The target was a DUF5130 family protein from an Actinomycetota bacterium, possibly a single domain of the full protein. Its site comprised a helical face, where nonpolar side chains lay among charged ones, and the edge of a neighbouring strand. The binder was a nanobody of 121 residues, numbered here sequentially along the chain, as is the target.

Target sequence: MECWVAHVAGGEFFTARQRGDIEQAAQIAQRASGLTFAAFVGDVPSRDAAEDMLVKLPKAESCVLVAVDPQARTVDVVTGPQAQRWLPDDRCRLAILTMSSRFSVGDIAGGLRAGIILLGEQAAHPPELNTDEPA

Starting nanobody: QVQLVESGGGLVQAGGSLRLSCAASGRISSSALFGWFRQAPGKEREFVAVVSWRSGSTDYAHSVKGRFTISRDNAKNTVYLQMNSLKPEDTAVYYCAVLNGWSYNWGSVYWGQGTQVTVSS

Predicted complex (target, then binder):
């Protein structure tokens, strides 16, 4: 089962209200950051598969894709090169933490909404330089 | 398996301070990411602060920046949240969480049971 939200017609995974909530979250995040947010729910066998989906999106360089595989219990947050400047790995992993509280109780739509809003808020502010290395 | 136990919550007057602790047991990956989240009654759980286990780099929710400080002590497997200049709107159950490793599997995220923080006017 594969379902796009924001830029792709979803399958039957979400109700119309849930899809609307996710689309609204993507609009809020875009207004805050200038980046384009997309969500996919379905079969995502690897992070490479999520990257392949990202590069096919319009203006992929400024896109953020949240790809969720409920069967595998995985979520990948992948970013185009322009988006990555504002959302380095630690910010993307923070979104995973945020989404997991909802995902763990089966609320995929609520988790996506919260994670996308957070990503947009994070991307609205320049990251401190990535500090995985000494200054 | 990782288990997290929060402590240090309590009742404090506005303007006061509290320090929360999150003691982790089990094997913590050097690439782990620890966070504090909070949930007020009737609200969704929200991000507060995050720290990289390896580098110590941090990030904060806008609402707490400048007032709260997250830190970690790798030797004690413990993460702290120093909360200063507390406001009534900081009242919530505070949860510690860890993404243990580079995994993007939410089964690699572990949560504590939470500790109550109440800030009175």
């Amino acid at each position: 089962m594969e379902c796009w939200v924001a830029h792709v017609a979803g399958g039957e995974f979400f109700t119309a209200r849930q899809r609307g909530d996710i689309e609204q979250a993507a609009q809020i995040a875009q207004r805050a950051s200038g980046l384009t947010f997309a969500a996919f729910v379905g079969d995502v066998p690897s992070r490479d598969a999520a990257e392949d989906m990202l590069v096919k999106l319009p203006k992929a360089e400024s896109c953020v894709l949240v790809a969720v595989d409920p069967q595998a219990r995985t979520v990948d947050v992948v970013t185009g090169p322009q988006a990555q400047r504002w959302l380095p790995d630690d910010r993307c992993r923070l979104a995973i933490l945020t989404m997991s509280s909802r995902f763990s109780v089966g609320d995929i739509a609520g988790g996506l909404r919260a994670g996308i809003i957070l990503l947009g808020e994070q991307a609205a502010h320049p990251p401190e330089l990535n500090t995985d290395e000494p200054a | 398996q990782v288990q997290l136990v929060e402590s240090g919550g309590g009742l404090v007057q506005a303007g006061g301070s509290l320090r929360l602790s999150c003691a982790a047991s089990g094997r913590i990956s050097s690439s782990a990411l620890f966070g504090w989240f909070r949930q007020a009654p009737g609200k969704e759980r929200e991000f507060v602060a995050v720290v990289s286990w390896r580098s110590g780099s941090t990030d904060y929710a806008h609402s707490v920046k400048g007032r709260f400080t997250i830190s970690r002590d790798n030797a004690k497997n413990t993460v702290y949240l120093q909360m200063n200049s507390l406001k009534p709107e900081d009242t919530a159950v505070y949860y510690c969480a860890v993404l243990n490793g580079w995994s993007y599997n939410w089964g690699s995220v572990y949560w504590g049971q939470g500790t109550q923080v109440t800030v009175s006017s």

All structures and outcomes were computed, with each verdict resting on a predicted interface and none on an experiment.

In the starting design, the nanobody's Leu33, Phe37, Phe47, Val50 and Leu99 covered a patch formed by the target's Leu94, Leu97 and Leu118. CDR3 reached past target Arg93 to the strand, where the binder's Tyr104 and Trp106 paired their backbones with target Val75 and Arg73. Each variant was made from the running best and compared with it.

L33W, in CDR1, was predicted to be very harmful. The binder's leucine had rested against target Arg93 and Leu97, and with tryptophan there the nanobody could not be placed reliably. The indole may have been too bulky for the space beside the helix, though no dependable structure was available to show it.

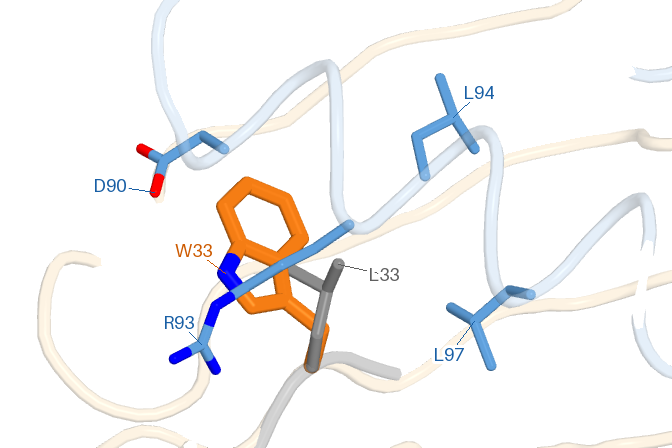
L33W near target Asp90, Arg93, Leu94 and Leu97, with the old side chain in gray, the new one in orange and target residues in blue. Dashes in these pictures mark polar contacts in a single prediction; the discussion ignores those that don't recur across predictions.

Y104H+N105Y, in CDR3, was predicted to be helpful and became the running best. Tyr104 had touched target Arg47, Arg93 and Ile96 and hydrogen-bonded to Asp89. Histidine gave these up, kept the backbone bond to target Val75, and settled against target Asp76 with a hydrogen bond. Binder Asn105 had only grazed the target, whereas tyrosine lay along target Arg73 and hydrogen-bonded to it. Both new residues plausibly suited the strand, one as a donor for a carboxylate and the other as a flat surface for an arginine, but their contributions could not be separated.

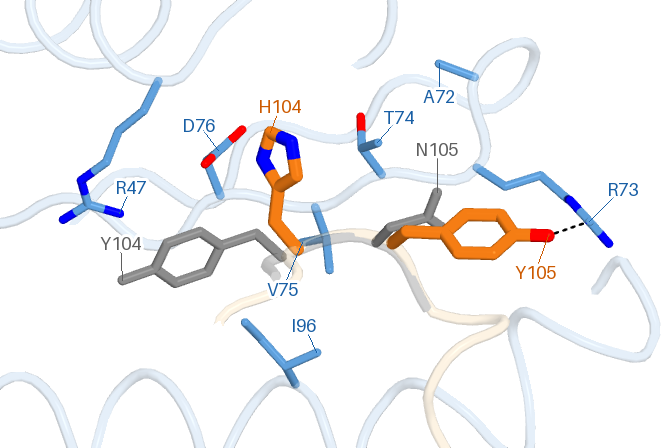
Y104H+N105Y with target Arg47, Arg73, Val75, Asp76 and Ile96.

S52N, in CDR2, was also predicted to be helpful. Serine had scarcely reached target Asp90, while asparagine formed a hydrogen bond with it. The longer side chain probably brought a donor within range of the carboxylate. This replacement joined the previous pair in the running best.

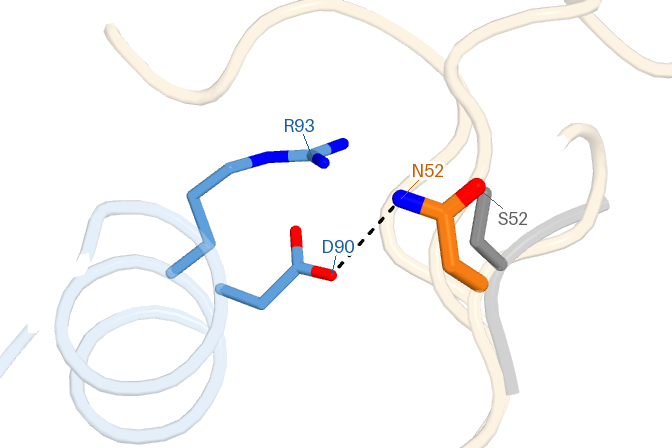
S52N beside target Asp90 and Arg93.

For L33I+V98P, the predicted effect was very harmful, and no trustworthy complex emerged. Binder Leu33 had been leaning on target Arg93, and Val98, at the base of CDR3, had lightly brushed target Leu97. Isoleucine branches closer to the backbone than leucine, and proline removes a backbone hydrogen-bond donor, so either could have disturbed the binding surface.

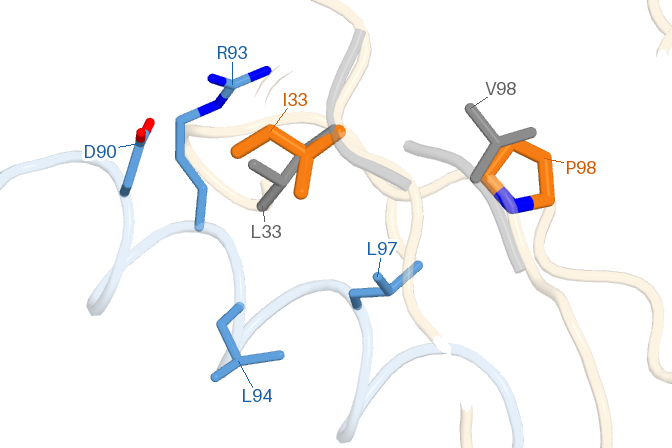
L33I+V98P laid onto the earlier design's pose, with target Asp90, Arg93, Leu94 and Leu97.

V98S was predicted to be harmful. Both valine and serine made only a glancing contact with target Leu97, so the contacts did not explain the loss. Valine favors strand conformations and may have helped support the base of CDR3.

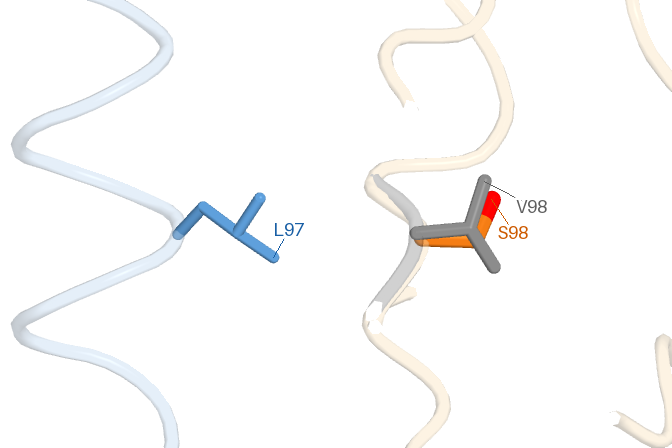
V98S near target Leu97.

L99I, one position further along CDR3, was predicted to be harmful. In the running best, leucine lay against target Arg93 and Ile96. Isoleucine touched Ile96 and Leu97 instead, and the binder also lost the contacts of Trp102 with target Arg93 and of Val109 with target Leu97. Since the two side chains have the same size and greasiness, shape was the likely cause.

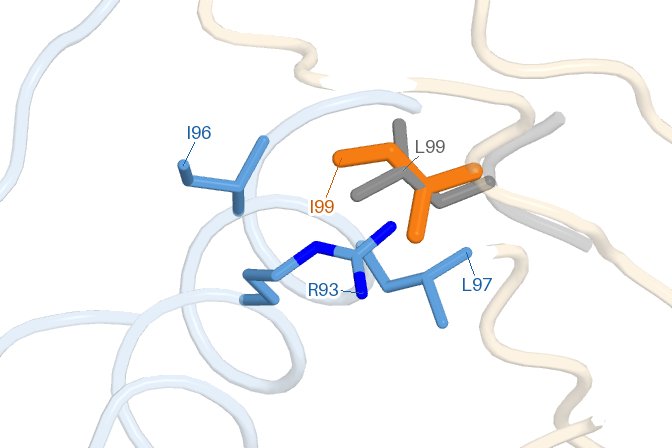
L99I among target Arg93, Ile96 and Leu97.

The pair L33G+G107V was predicted to be very harmful, leaving the binder's placement uncertain. Glycine removed the side chain that had met target Arg93. Binder Gly107 had no consistent target contact, but valine could have restricted the CDR3 backbone just after Trp106. The damage could not be assigned to either replacement.

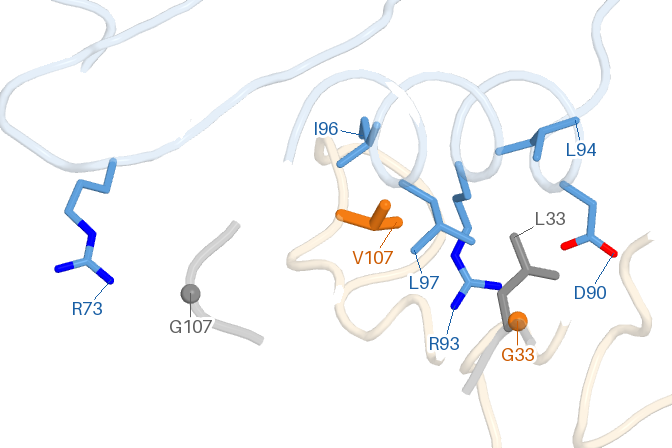
L33G+G107V laid onto the earlier design's pose, with target Arg73, Asp90, Arg93, Leu94, Ile96 and Leu97.

A32D, in CDR1, was predicted to be harmful. Alanine had been at the fringe of target Arg93, and aspartate stayed there without forming a salt bridge. The contacts offered no clear reason for the decline, although a charge with no close partner may have been costly to accommodate.

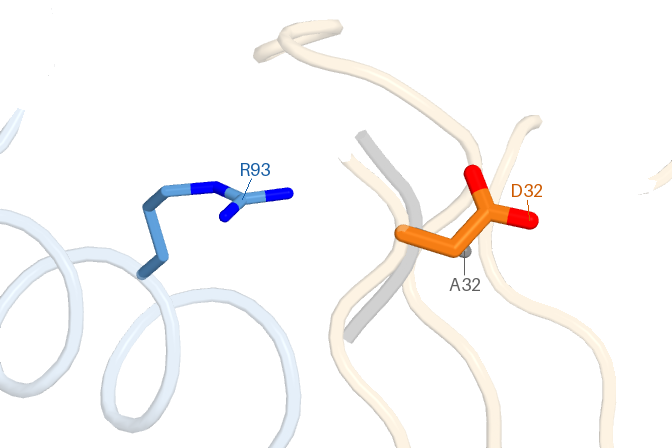
A32D near target Arg93.

With L99E, the prediction was again harmful. Glutamate formed a salt bridge with target Arg93 and touched Leu97, but it lost leucine's contact with Ile96, and binder His104 lost a contact with target Thr74. The ion pair apparently did not repay the cost of putting a carboxylate into mostly nonpolar surroundings.

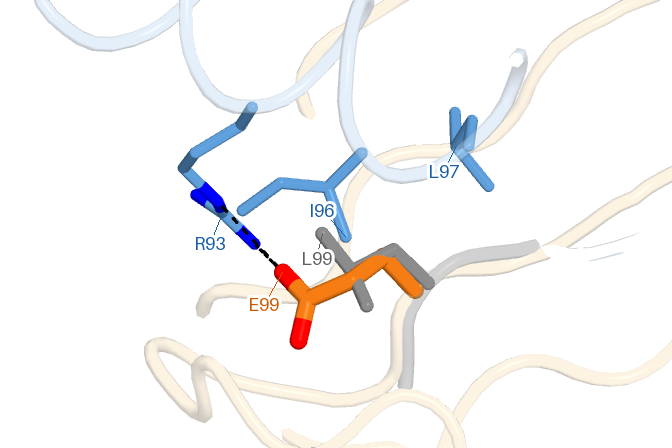
L99E among target Arg93, Ile96 and Leu97.

S31D+V109A was predicted to be helpful, and both replacements entered the running best. In CDR1, Asp31 kept the backbone hydrogen bond that serine had made to target Arg93. In CDR3, Ala109 only skimmed target Leu97 and Ser100, where valine had pressed against them, while the binder's framework Trp111 gained a contact with Leu97. The smaller residue may have let the tryptophan settle closer, or the added negative charge may have suited the nearby arginine. Neither replacement was tested alone.

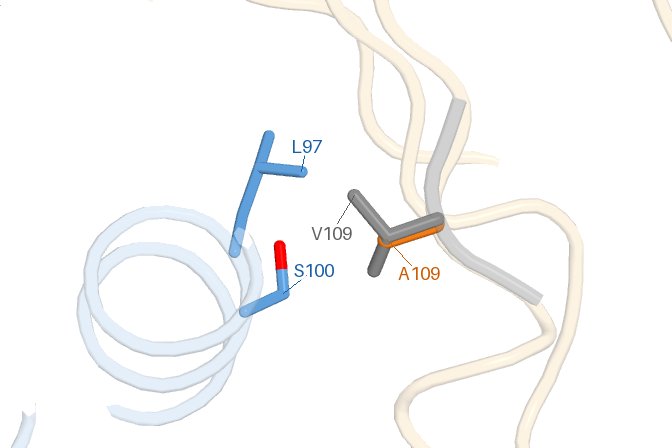
V109A beside target Leu97 and Ser100.

L99Y+Y105F was predicted to be harmless, with no real gain, and was not kept. Binder Leu99 by then spanned target Arg93, Ile96 and Leu97, and tyrosine covered the same residues. Phe105 lay along target Arg73 as tyrosine had, suggesting that the ring mattered more than its hydroxyl. Binder Asn52 fitted less closely against target Asp90 and Trp106 lost touch with target Ile108, at no evident net cost.

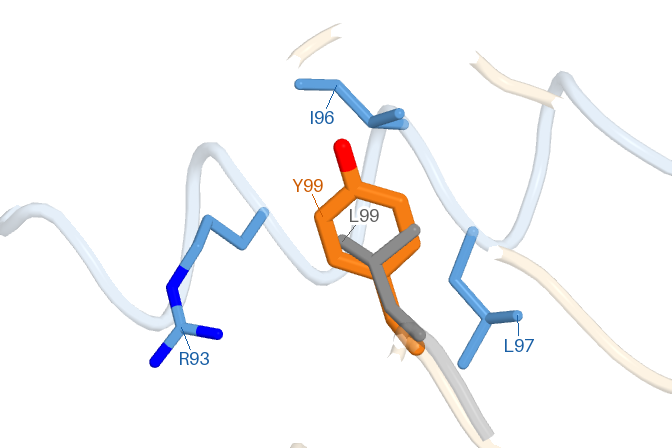
L99Y among target Arg93, Ile96 and Leu97.

The predicted effect of L33P+L99Y was very harmful. In the running best, Leu33 reached target Asp90, Arg93 and Leu94, but proline retained only Arg93. The backbone hydrogen bond from binder Gly101 to that arginine also disappeared. Tyr99 again preserved leucine's contacts and had been tolerated in the preceding variant, so proline was the likelier cause, though it was not isolated.

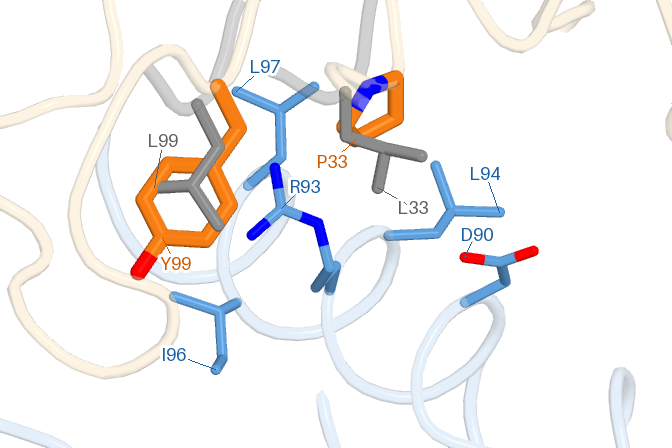
L33P+L99Y with target Asp90, Arg93, Leu94, Ile96 and Leu97.

D59Y, in CDR2, was predicted to be harmless. Aspartate's salt bridge with target Arg91 gave way to a tyrosine that lay against Asp90 and Arg91 and hydrogen-bonded to Asp90. The binder's His62 meanwhile lost contact with target His125. These gains and losses seemed to balance, and the running best kept aspartate.

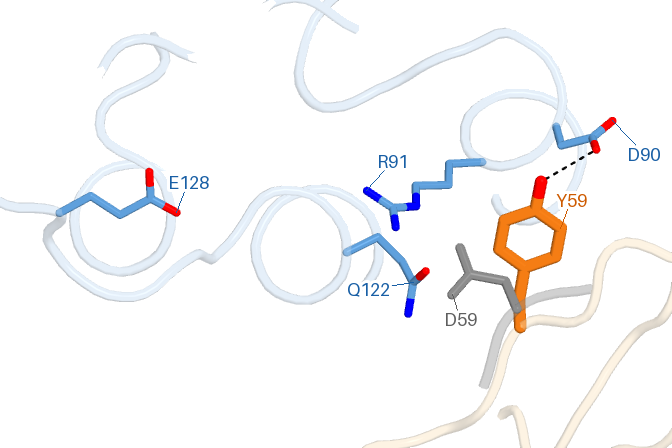
D59Y with target Asp90, Arg91, Gln122 and Glu128.

L99V was predicted to be very harmful. Valine still touched target Leu97 but no longer reached Arg93 or Ile96. Like isoleucine, it branches at the first side-chain carbon, and it is also shorter, which may explain the larger loss. Across the residues tried here, only leucine and tyrosine contacted both Arg93 and Ile96, and only designs carrying them held their ground.

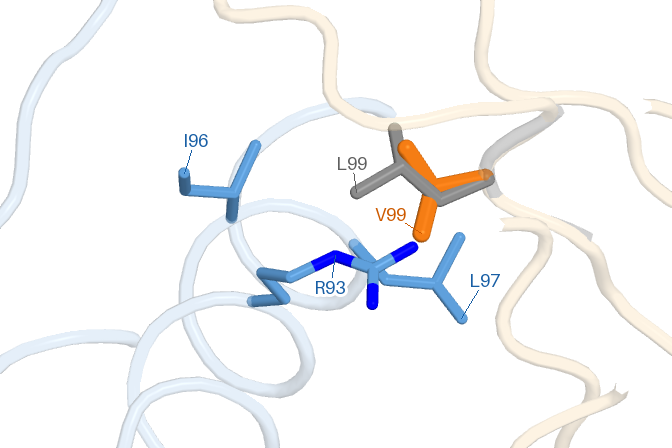
L99V among target Arg93, Ile96 and Leu97.

For S55K+Y105F the prediction was harmless, and the running best stayed unchanged. Ser55 in CDR2 had made a faint contact with target Asp132, and lysine found no stable partner despite that nearby acid. Phe105 once more stayed against target Arg73, consistent with a dispensable hydroxyl.

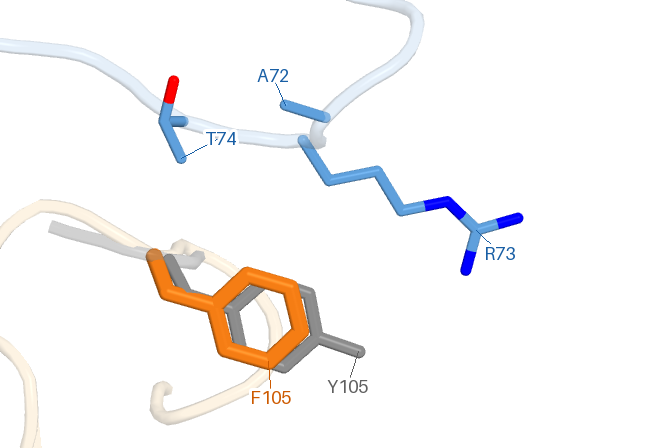
Y105F beside target Ala72, Arg73 and Thr74.

D31E+A97N was predicted to be very harmful. Glu31 lost the backbone hydrogen bond to target Arg93. At the start of CDR3, binder Ala97 had sat against target Leu97, whereas asparagine hydrogen-bonded to target Ser101. Binder Trp106 gained a contact with target Ser104, but Leu33 parted from target Asp90 and Leu94, and Phe47 from target Leu118. This pattern suggested that the nanobody had shifted away from part of the nonpolar patch. A larger, polar residue at position 97 could have caused that, but the effect of Glu31 could not be excluded.

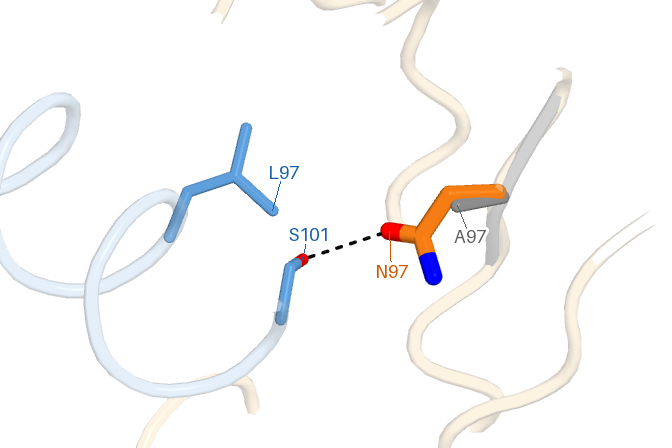
A97N with target Leu97 and Ser101, the old binder laid onto the new pose.

V50A, in CDR2, was predicted to be harmless and was not carried forward. Alanine still touched target Leu94, although binder Leu33 lost its contact with target Asp90. A methyl group appeared sufficient here, perhaps because binder Phe47 also covered Leu94.

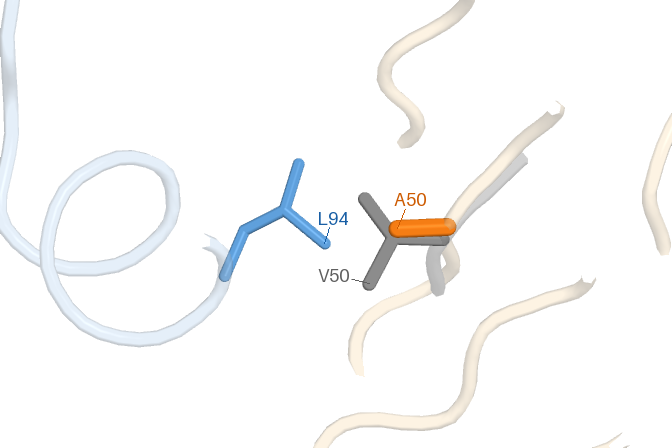
V50A beside target Leu94.

The best design overall carried S31D+S52N+Y104H+N105Y+V109A. It was predicted to be far better than the starting nanobody, with a confidently modelled interface.

Final nanobody: QVQLVESGGGLVQAGGSLRLSCAASGRISSDALFGWFRQAPGKEREFVAVVNWRSGSTDYAHSVKGRFTISRDNAKNTVYLQMNSLKPEDTAVYYCAVLNGWSHYWGSAYWGQGTQVTVSS

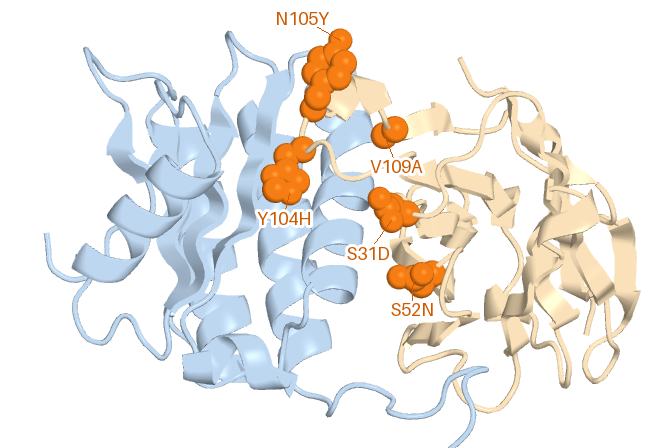
The final complex, with the target in pale blue, the binder in pale orange and side chains that differ from the start as orange spheres.

On the helical face, the predictions favored well-fitted nonpolar side chains around target Arg93, Leu94, Ile96 and Leu97. Binder position 33 was best left as leucine, since every variant altering it fared much worse, although only tryptophan was tested alone. Position 99 needed to span Arg93 and Ile96, as leucine did and tyrosine apparently could. Isoleucine, valine and glutamate were disfavored there. Binder Phe37, Phe47 and Trp111 completed the cover over the target's leucines but were never varied.

Along the strand, the favored arrangement had binder His104 and Trp106 paired by backbone with target Val75 and Arg73, the histidine bonding to Asp76, and an aromatic ring at position 105 lying on Arg73. The unvaried Trp106 made the broadest contact, reaching from target Val68 to Phe103 and Ile108. On the helix, asparagine at binder position 52 was preferred to serine as a partner for target Asp90, and the best design held target Arg93 through the backbones of Asp31 and Gly101.

The predictions also favored keeping valine at binder position 98, alanine at 32 and 97, and the pairing of Asp31 with Ala109, while positions 50, 55 and 59 tolerated the replacements tried. They argued against adding acids at 32 or 99 simply because target Arg93 was near, and against gaining a polar bond at the expense of the nonpolar fit.